Side-chain swaps in a nanobody against a bacterial thioredoxin family protein

The target is a thioredoxin family protein from bacteria, with this sequence: MLKEINEACLDGFLVHPVAVLIFSSPWCTSCKKLATSLEGLCRRLESRVAFGMCDISANPSIPSKMQVFSVPALIVFKEGREVRRLQGQASEAEISKALEVYL

The starting binder is a nanobody, numbered sequentially along its chain: EVQLVESGGGLVQPGGSLRLSCAASGSTFGVIAKAWYRQAPGKGRELVAGIENDGSTEYADSVKGRFTISRDNAKNTLYLQMNSLRPEDTAVYYCAFFEEDPPLGTQRVYWGQGTLVTVSS

All structures and changes in binding described here are computed predictions, and none has been checked by measurement.

Round 1. The swap A35I, in CDR1 of the binder, leaves predicted binding about the same. A35 rests against the target's W27, whereas the larger isoleucine only grazes it. Nearby contacts reshuffle: the binder's I32 reaches W27 and its Y37 reaches target P60, while its E58 and T106 lose touch with target W27 and V71, respectively. The gains and losses may simply cancel. The starting design remains the template.

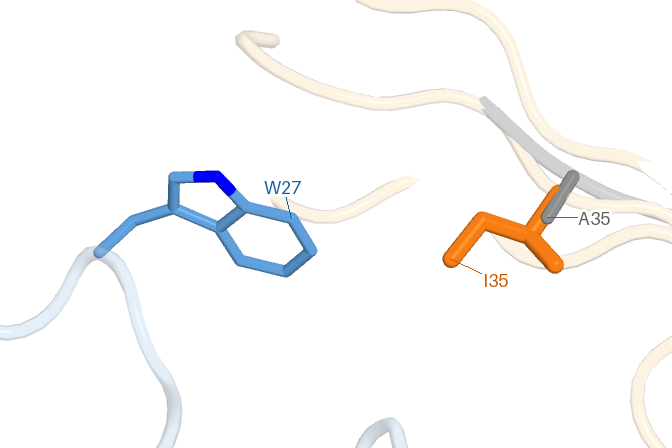
A35I beside target W27, with the old binder laid onto the new pose, the old side chain in gray, the new one in orange and target residues in blue. These views use one predicted model apiece and draw its polar contacts as dashes; the text goes by what most predictions agree on, which may be fewer bonds.

Round 2. With I32T and A33L in CDR1 and Q107R in CDR3, the binder is predicted to bind much more weakly. The variant cannot be placed reliably on the target, so only the old contacts offer clues. I32 hardly meets target W27, and A33 lies against it. Q107 hydrogen-bonds to target S25 and the W27 backbone, touches C28, and pairs backbone to backbone with V71. A long, charged arginine could disrupt that network, but none of the swaps can be blamed individually. All are dropped.

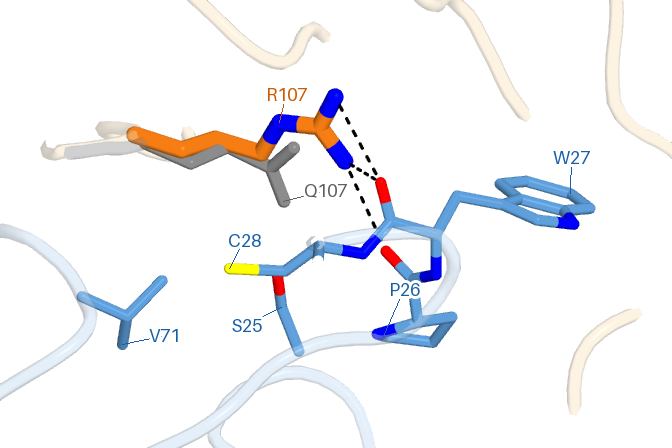
Q107R with target S25, P26, W27, C28 and V71.

Round 3. F29A in CDR1, D54S in CDR2 and P103V in CDR3 together come out ahead in the prediction. None of these binder positions holds a lasting contact with the target, before or after. Elsewhere, the binder's F98 gains a contact with target P26. A change in loop shape or flexibility is plausible, but the contacts do not show which swap matters or why. All three go into the template.

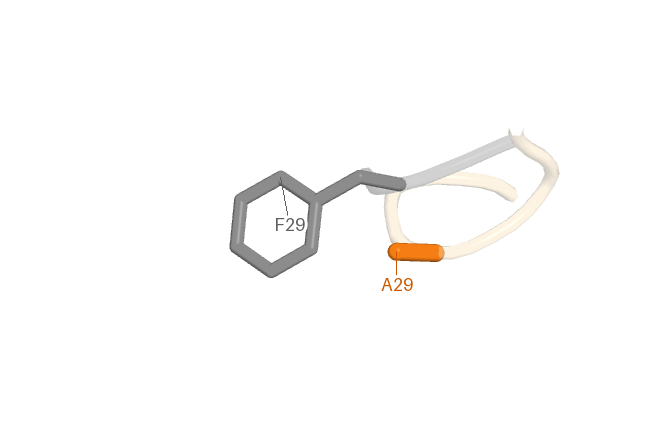
F29A, with no target residue close enough to be drawn.

Round 4. Predicted binding is weaker with E100A, in CDR3. The binder's glutamate just brushes target T29, and the alanine has no consistent partner. So faint a contact explains little. The loss of negative charge may matter more, perhaps through longer-range electrostatics or the shape of the loop. The template keeps E100.

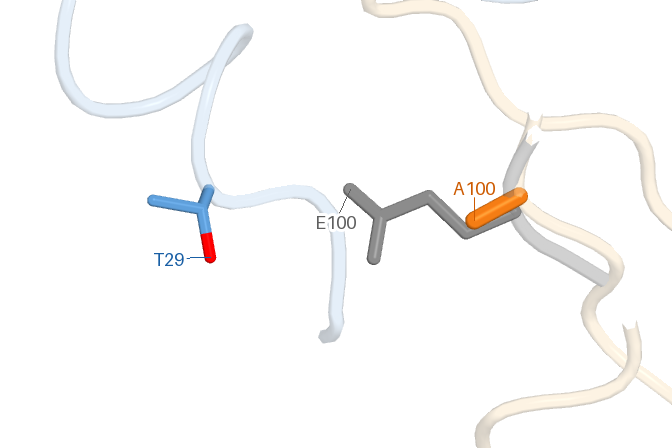
E100A near target T29.

Round 5. The CDR3 swap G105P comes out behind in the prediction. Both glycine and proline make a backbone hydrogen bond to S30, in a helix of the target, so the contacts do not account for the difference. Glycine can adopt backbone angles that proline's ring forbids, and the loop may need that freedom on its approach to the target. G105 stays.

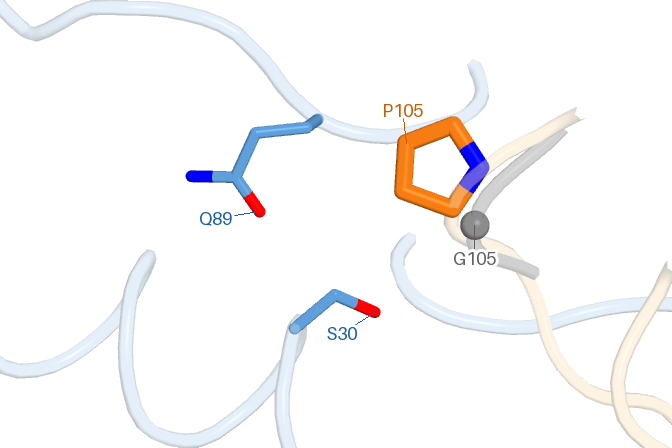
G105P with target S30 and Q89.

Round 6. With E58W in CDR2, the nanobody is predicted to bind more weakly. The binder's E58 lies against target W27, but the new tryptophan settles against nothing on the target. Two aromatic rings can stack well only if the geometry allows it, and this bulky side chain may be hard to accommodate beside W27. The swap is discarded.

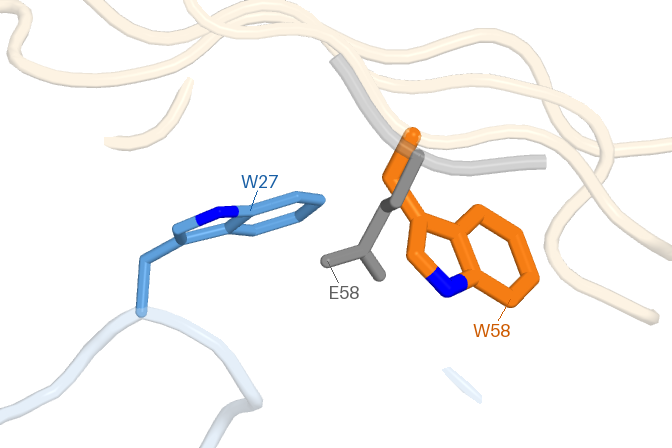
E58W beside target W27.

Round 7. F98D, in CDR3, gives weaker predicted binding. The binder's phenylalanine spreads across target S25, P26, W27 and S57, and of these the aspartate retains only W27. The binder's framework residue L47 also loses its contact with W27. A short, charged side chain probably covers this patch poorly, and it would be costly to strip of water next to a tryptophan ring. The template keeps F98.

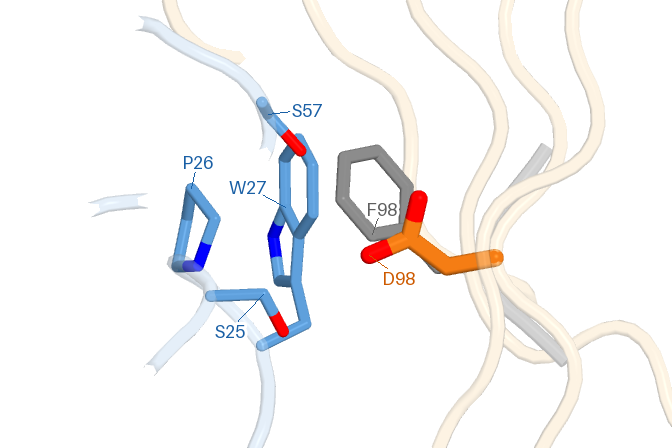
F98D with target S25, P26, W27 and S57.

Round 8. The CDR3 swaps F98I, Q107K and V109L come out far behind in the prediction. No trustworthy binding arrangement emerges for this variant. In the template, F98 covers the target's stretch from S25 to W27, Q107 hydrogen-bonds to that same stretch, and V109 leans on target I56. Lysine cannot accept hydrogen bonds as glutamine's amide can, and isoleucine lacks a flat ring, but the effects of the individual swaps cannot be separated. None is kept.

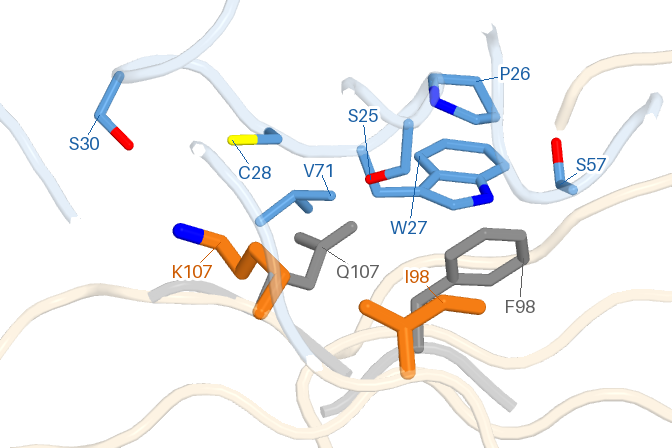
Q107K and F98I with target S25, P26, W27, C28, S30, S57 and V71.

Round 9. E58K, in CDR2, makes no real difference to predicted binding. Lysine lies against target W27, as glutamate does. The binder's Q107 gains a close contact with W27, while its A35 loses one, its E52 loses a hydrogen bond to W27, and its F98 slips off target P26. Since reversing the charge has so little net effect, the sign of the charge at binder position 58 seems unimportant. The template is unchanged.

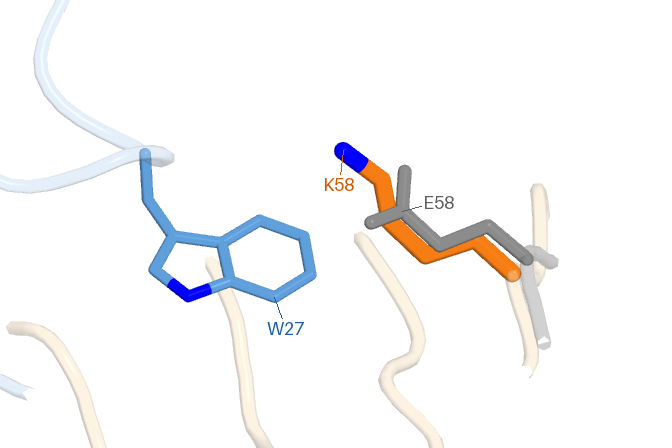
E58K beside target W27.

Round 10. The binder is predicted to bind more weakly with F98Q in CDR3. Glutamine still touches target W27 and forms hydrogen bonds to S25 and the P26 backbone, but it gives up phenylalanine's contact with S57. Meanwhile, the binder's Q107 loses its own hydrogen bond to S25, and its E52 loses the one to W27. The new polar contacts thus appear to come at the expense of existing ones. Together with F98D, this suggests that the site prefers a broad nonpolar ring. F98 is retained.

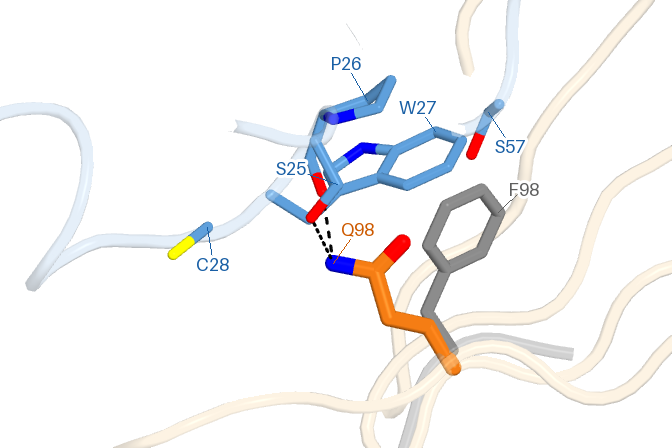
F98Q with target S25, P26, W27, C28 and S57.

Round 11. Predicted binding is much weaker with A35W in CDR1, G50T in CDR2 and T106L in CDR3. The modelled complex is too uncertain for its contacts to be read. In the template, A35 sits against target W27, G50 skims the same residue, and T106 meets target V71. Every swap adds bulk, so crowding around W27 is one possible cause, although the change beside V71 could also contribute. The set is left out.

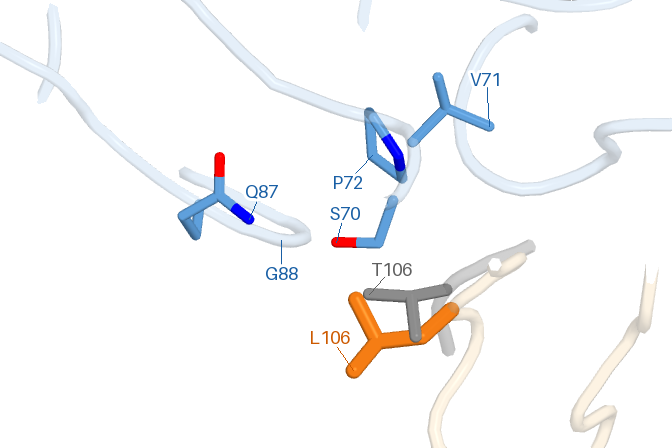
T106L with target S70, V71, P72, Q87 and G88.

Round 12. With E58T in CDR2, the binder comes out about level in the prediction. The shorter threonine loses glutamate's contact with target W27 at no evident cost. That contact therefore looks dispensable, and the penalty for E58W more likely reflects the tryptophan's bulk or shape than the lost contact. The template still carries E58.

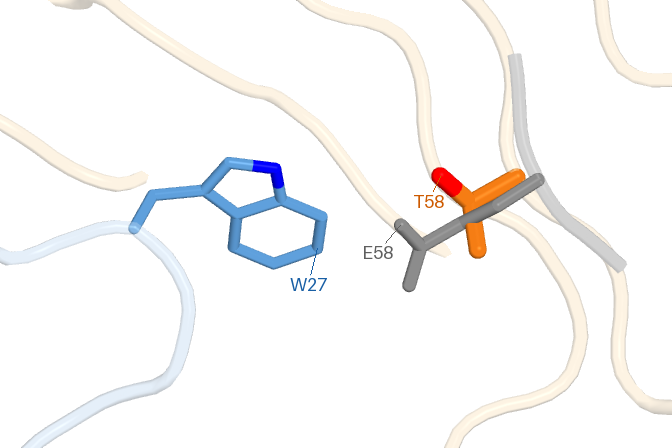
E58T beside target W27.

Round 13. Combining E52G in CDR2 with G105A and R108H in CDR3 gives a variant predicted to bind far more weakly. Its position on the target is unresolved. In the template, E52 touches and hydrogen-bonds to target W27, the G105 backbone bonds to target S30, and R108 lies along target S70. The swaps remove one side chain, restrict a flexible backbone and replace a long cation with a shorter, mostly neutral ring. Any of these could contribute, and none is carried forward.

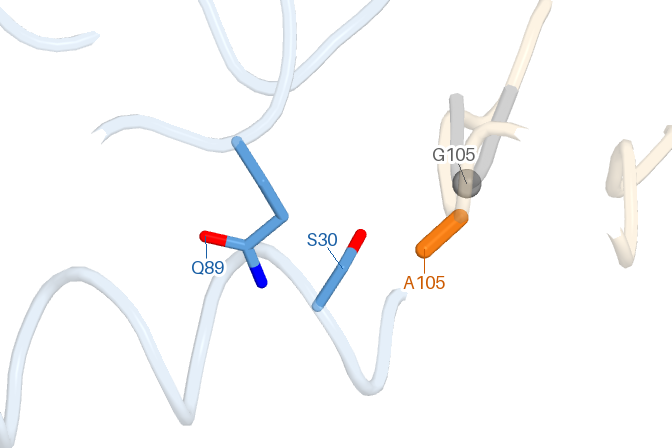
G105A with target S30 and Q89.

Round 14. V109Y, in CDR3, falls far behind in the prediction. Tyrosine keeps valine's contact with target I56, extends to F69 and S70, and hydrogen-bonds to the backbone of V68. However, the binder's F98 loses target P26 and S57, and its T106 shifts from target V71 to P72. The large ring seems to gain its new contacts by pushing the rest of CDR3 out of place, so a residue that touches more of the target need not improve the whole interface. V109 stays.

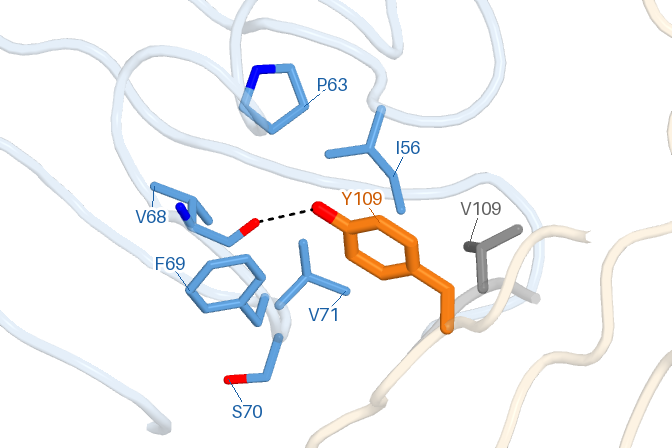
V109Y with target I56, P63, V68, F69, S70 and V71.

Round 15. Predicted binding is stronger with A33V, in CDR1. Both residues sit against target W27, but valine offers the ring more nonpolar surface. The binder's framework also engages further, as R45 forms a backbone-to-backbone hydrogen bond with target A58 and W111 reaches target P60. The binder's A35 and E52 lose their contacts with W27, including the E52 hydrogen bond. A modest increase in size may seat the binder better, though the leucine tried here in round 2 came with other swaps and sets no clear size limit. A33V joins the template.

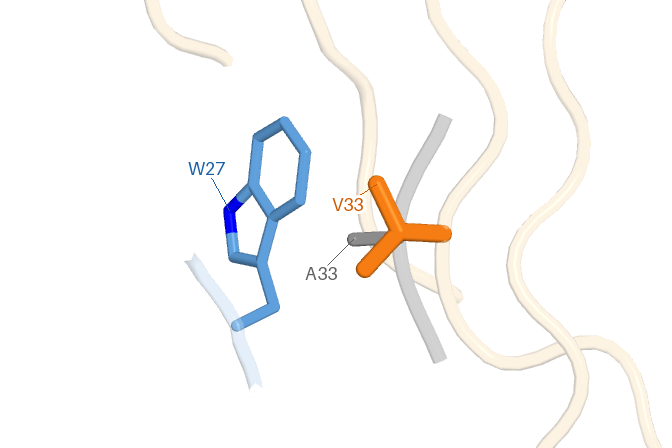
A33V beside target W27.

Round 16. The CDR3 swap E100D is predicted to bind more tightly. Neither residue keeps a regular contact with the target in this template, so the interface offers no direct explanation. Aspartate preserves the negative charge that E100A removes, on a side chain shorter than glutamate's. Both results would fit a preference for an acidic residue here, perhaps acting through the shape of the loop. E100D enters the template.

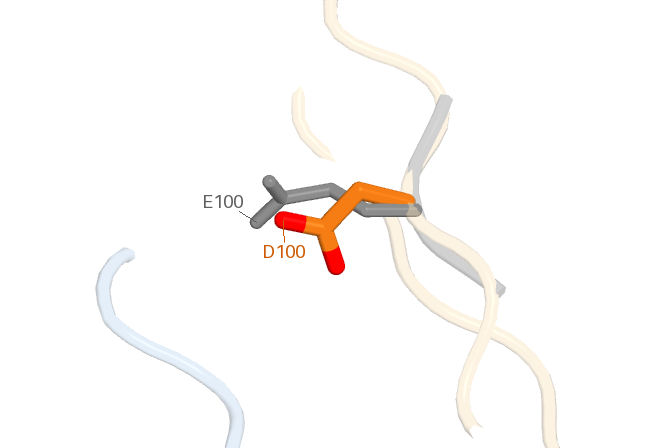
E100D, with no target residue close enough to be drawn.

Round 17. R108L, in CDR3, comes out behind in the prediction. Arginine and leucine both lie against target S70, so the contacts leave the result unexplained. Arginine's charge and polar tip may suit a position beside a serine better than a purely hydrophobic side chain does. The template keeps R108.

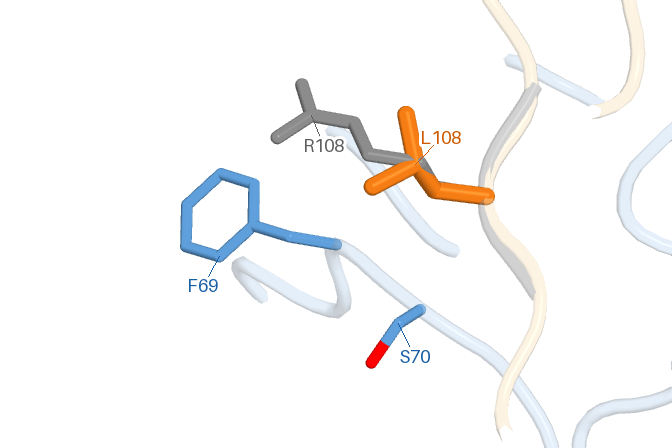
R108L with target F69 and S70.

The best design overall is the template from round 16, carrying F29A, A33V, D54S, E100D and P103V. Its modelled interface is confident, and it is predicted to bind much more tightly than the starting design.

Its sequence is: EVQLVESGGGLVQPGGSLRLSCAASGSTAGVIVKAWYRQAPGKGRELVAGIENSGSTEYADSVKGRFTISRDNAKNTLYLQMNSLRPEDTAVYYCAFFEDDPVLGTQRVYWGQGTLVTVSS

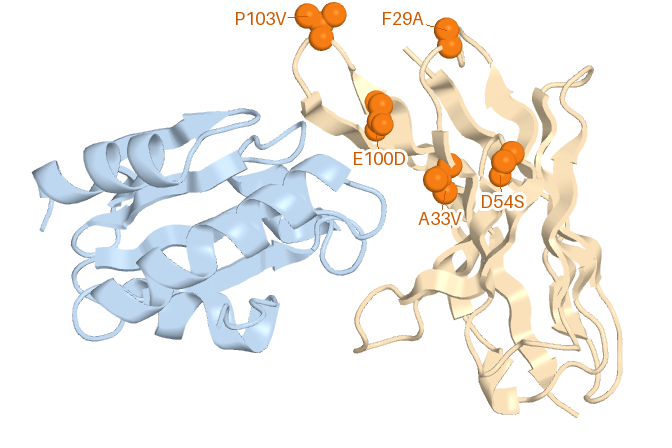
The whole final complex, with the target in pale blue, the binder in pale orange and the side chains that differ from the start as orange spheres.

The predictions favor a binder that surrounds the target's W27 with well-fitted nonpolar side chains: valine at binder position 33, phenylalanine at 98 and the framework's L47. Next to them, Q107 ties into target S25, W27 and V71 through hydrogen bonds. It looks worth preserving, although it is only ever replaced alongside other residues. The neighboring CDR3 positions appear to suit a flexible glycine at 105 for target S30, arginine at 108 beside S70, and a compact valine at 109 against I56, with T106 resting on V71. The framework's Y37, R45 and W111, none of which is varied, cover target S57, A58 and P60.

Away from direct contact, the predictions favor an acidic residue at binder position 100, preferably aspartate, and the swaps F29A, D54S and P103V as a group. Binder position 58 tolerates glutamate, lysine or threonine, and position 35 tolerates alanine or isoleucine. The predictions disfavor aspartate or glutamine at 98, alanine at 100, proline at 105, leucine at 108, tryptophan at 58 and, most strongly among the single swaps, tyrosine at 109. Against this target, they favor modest adjustments that preserve the fit around W27 over new contacts that displace existing ones.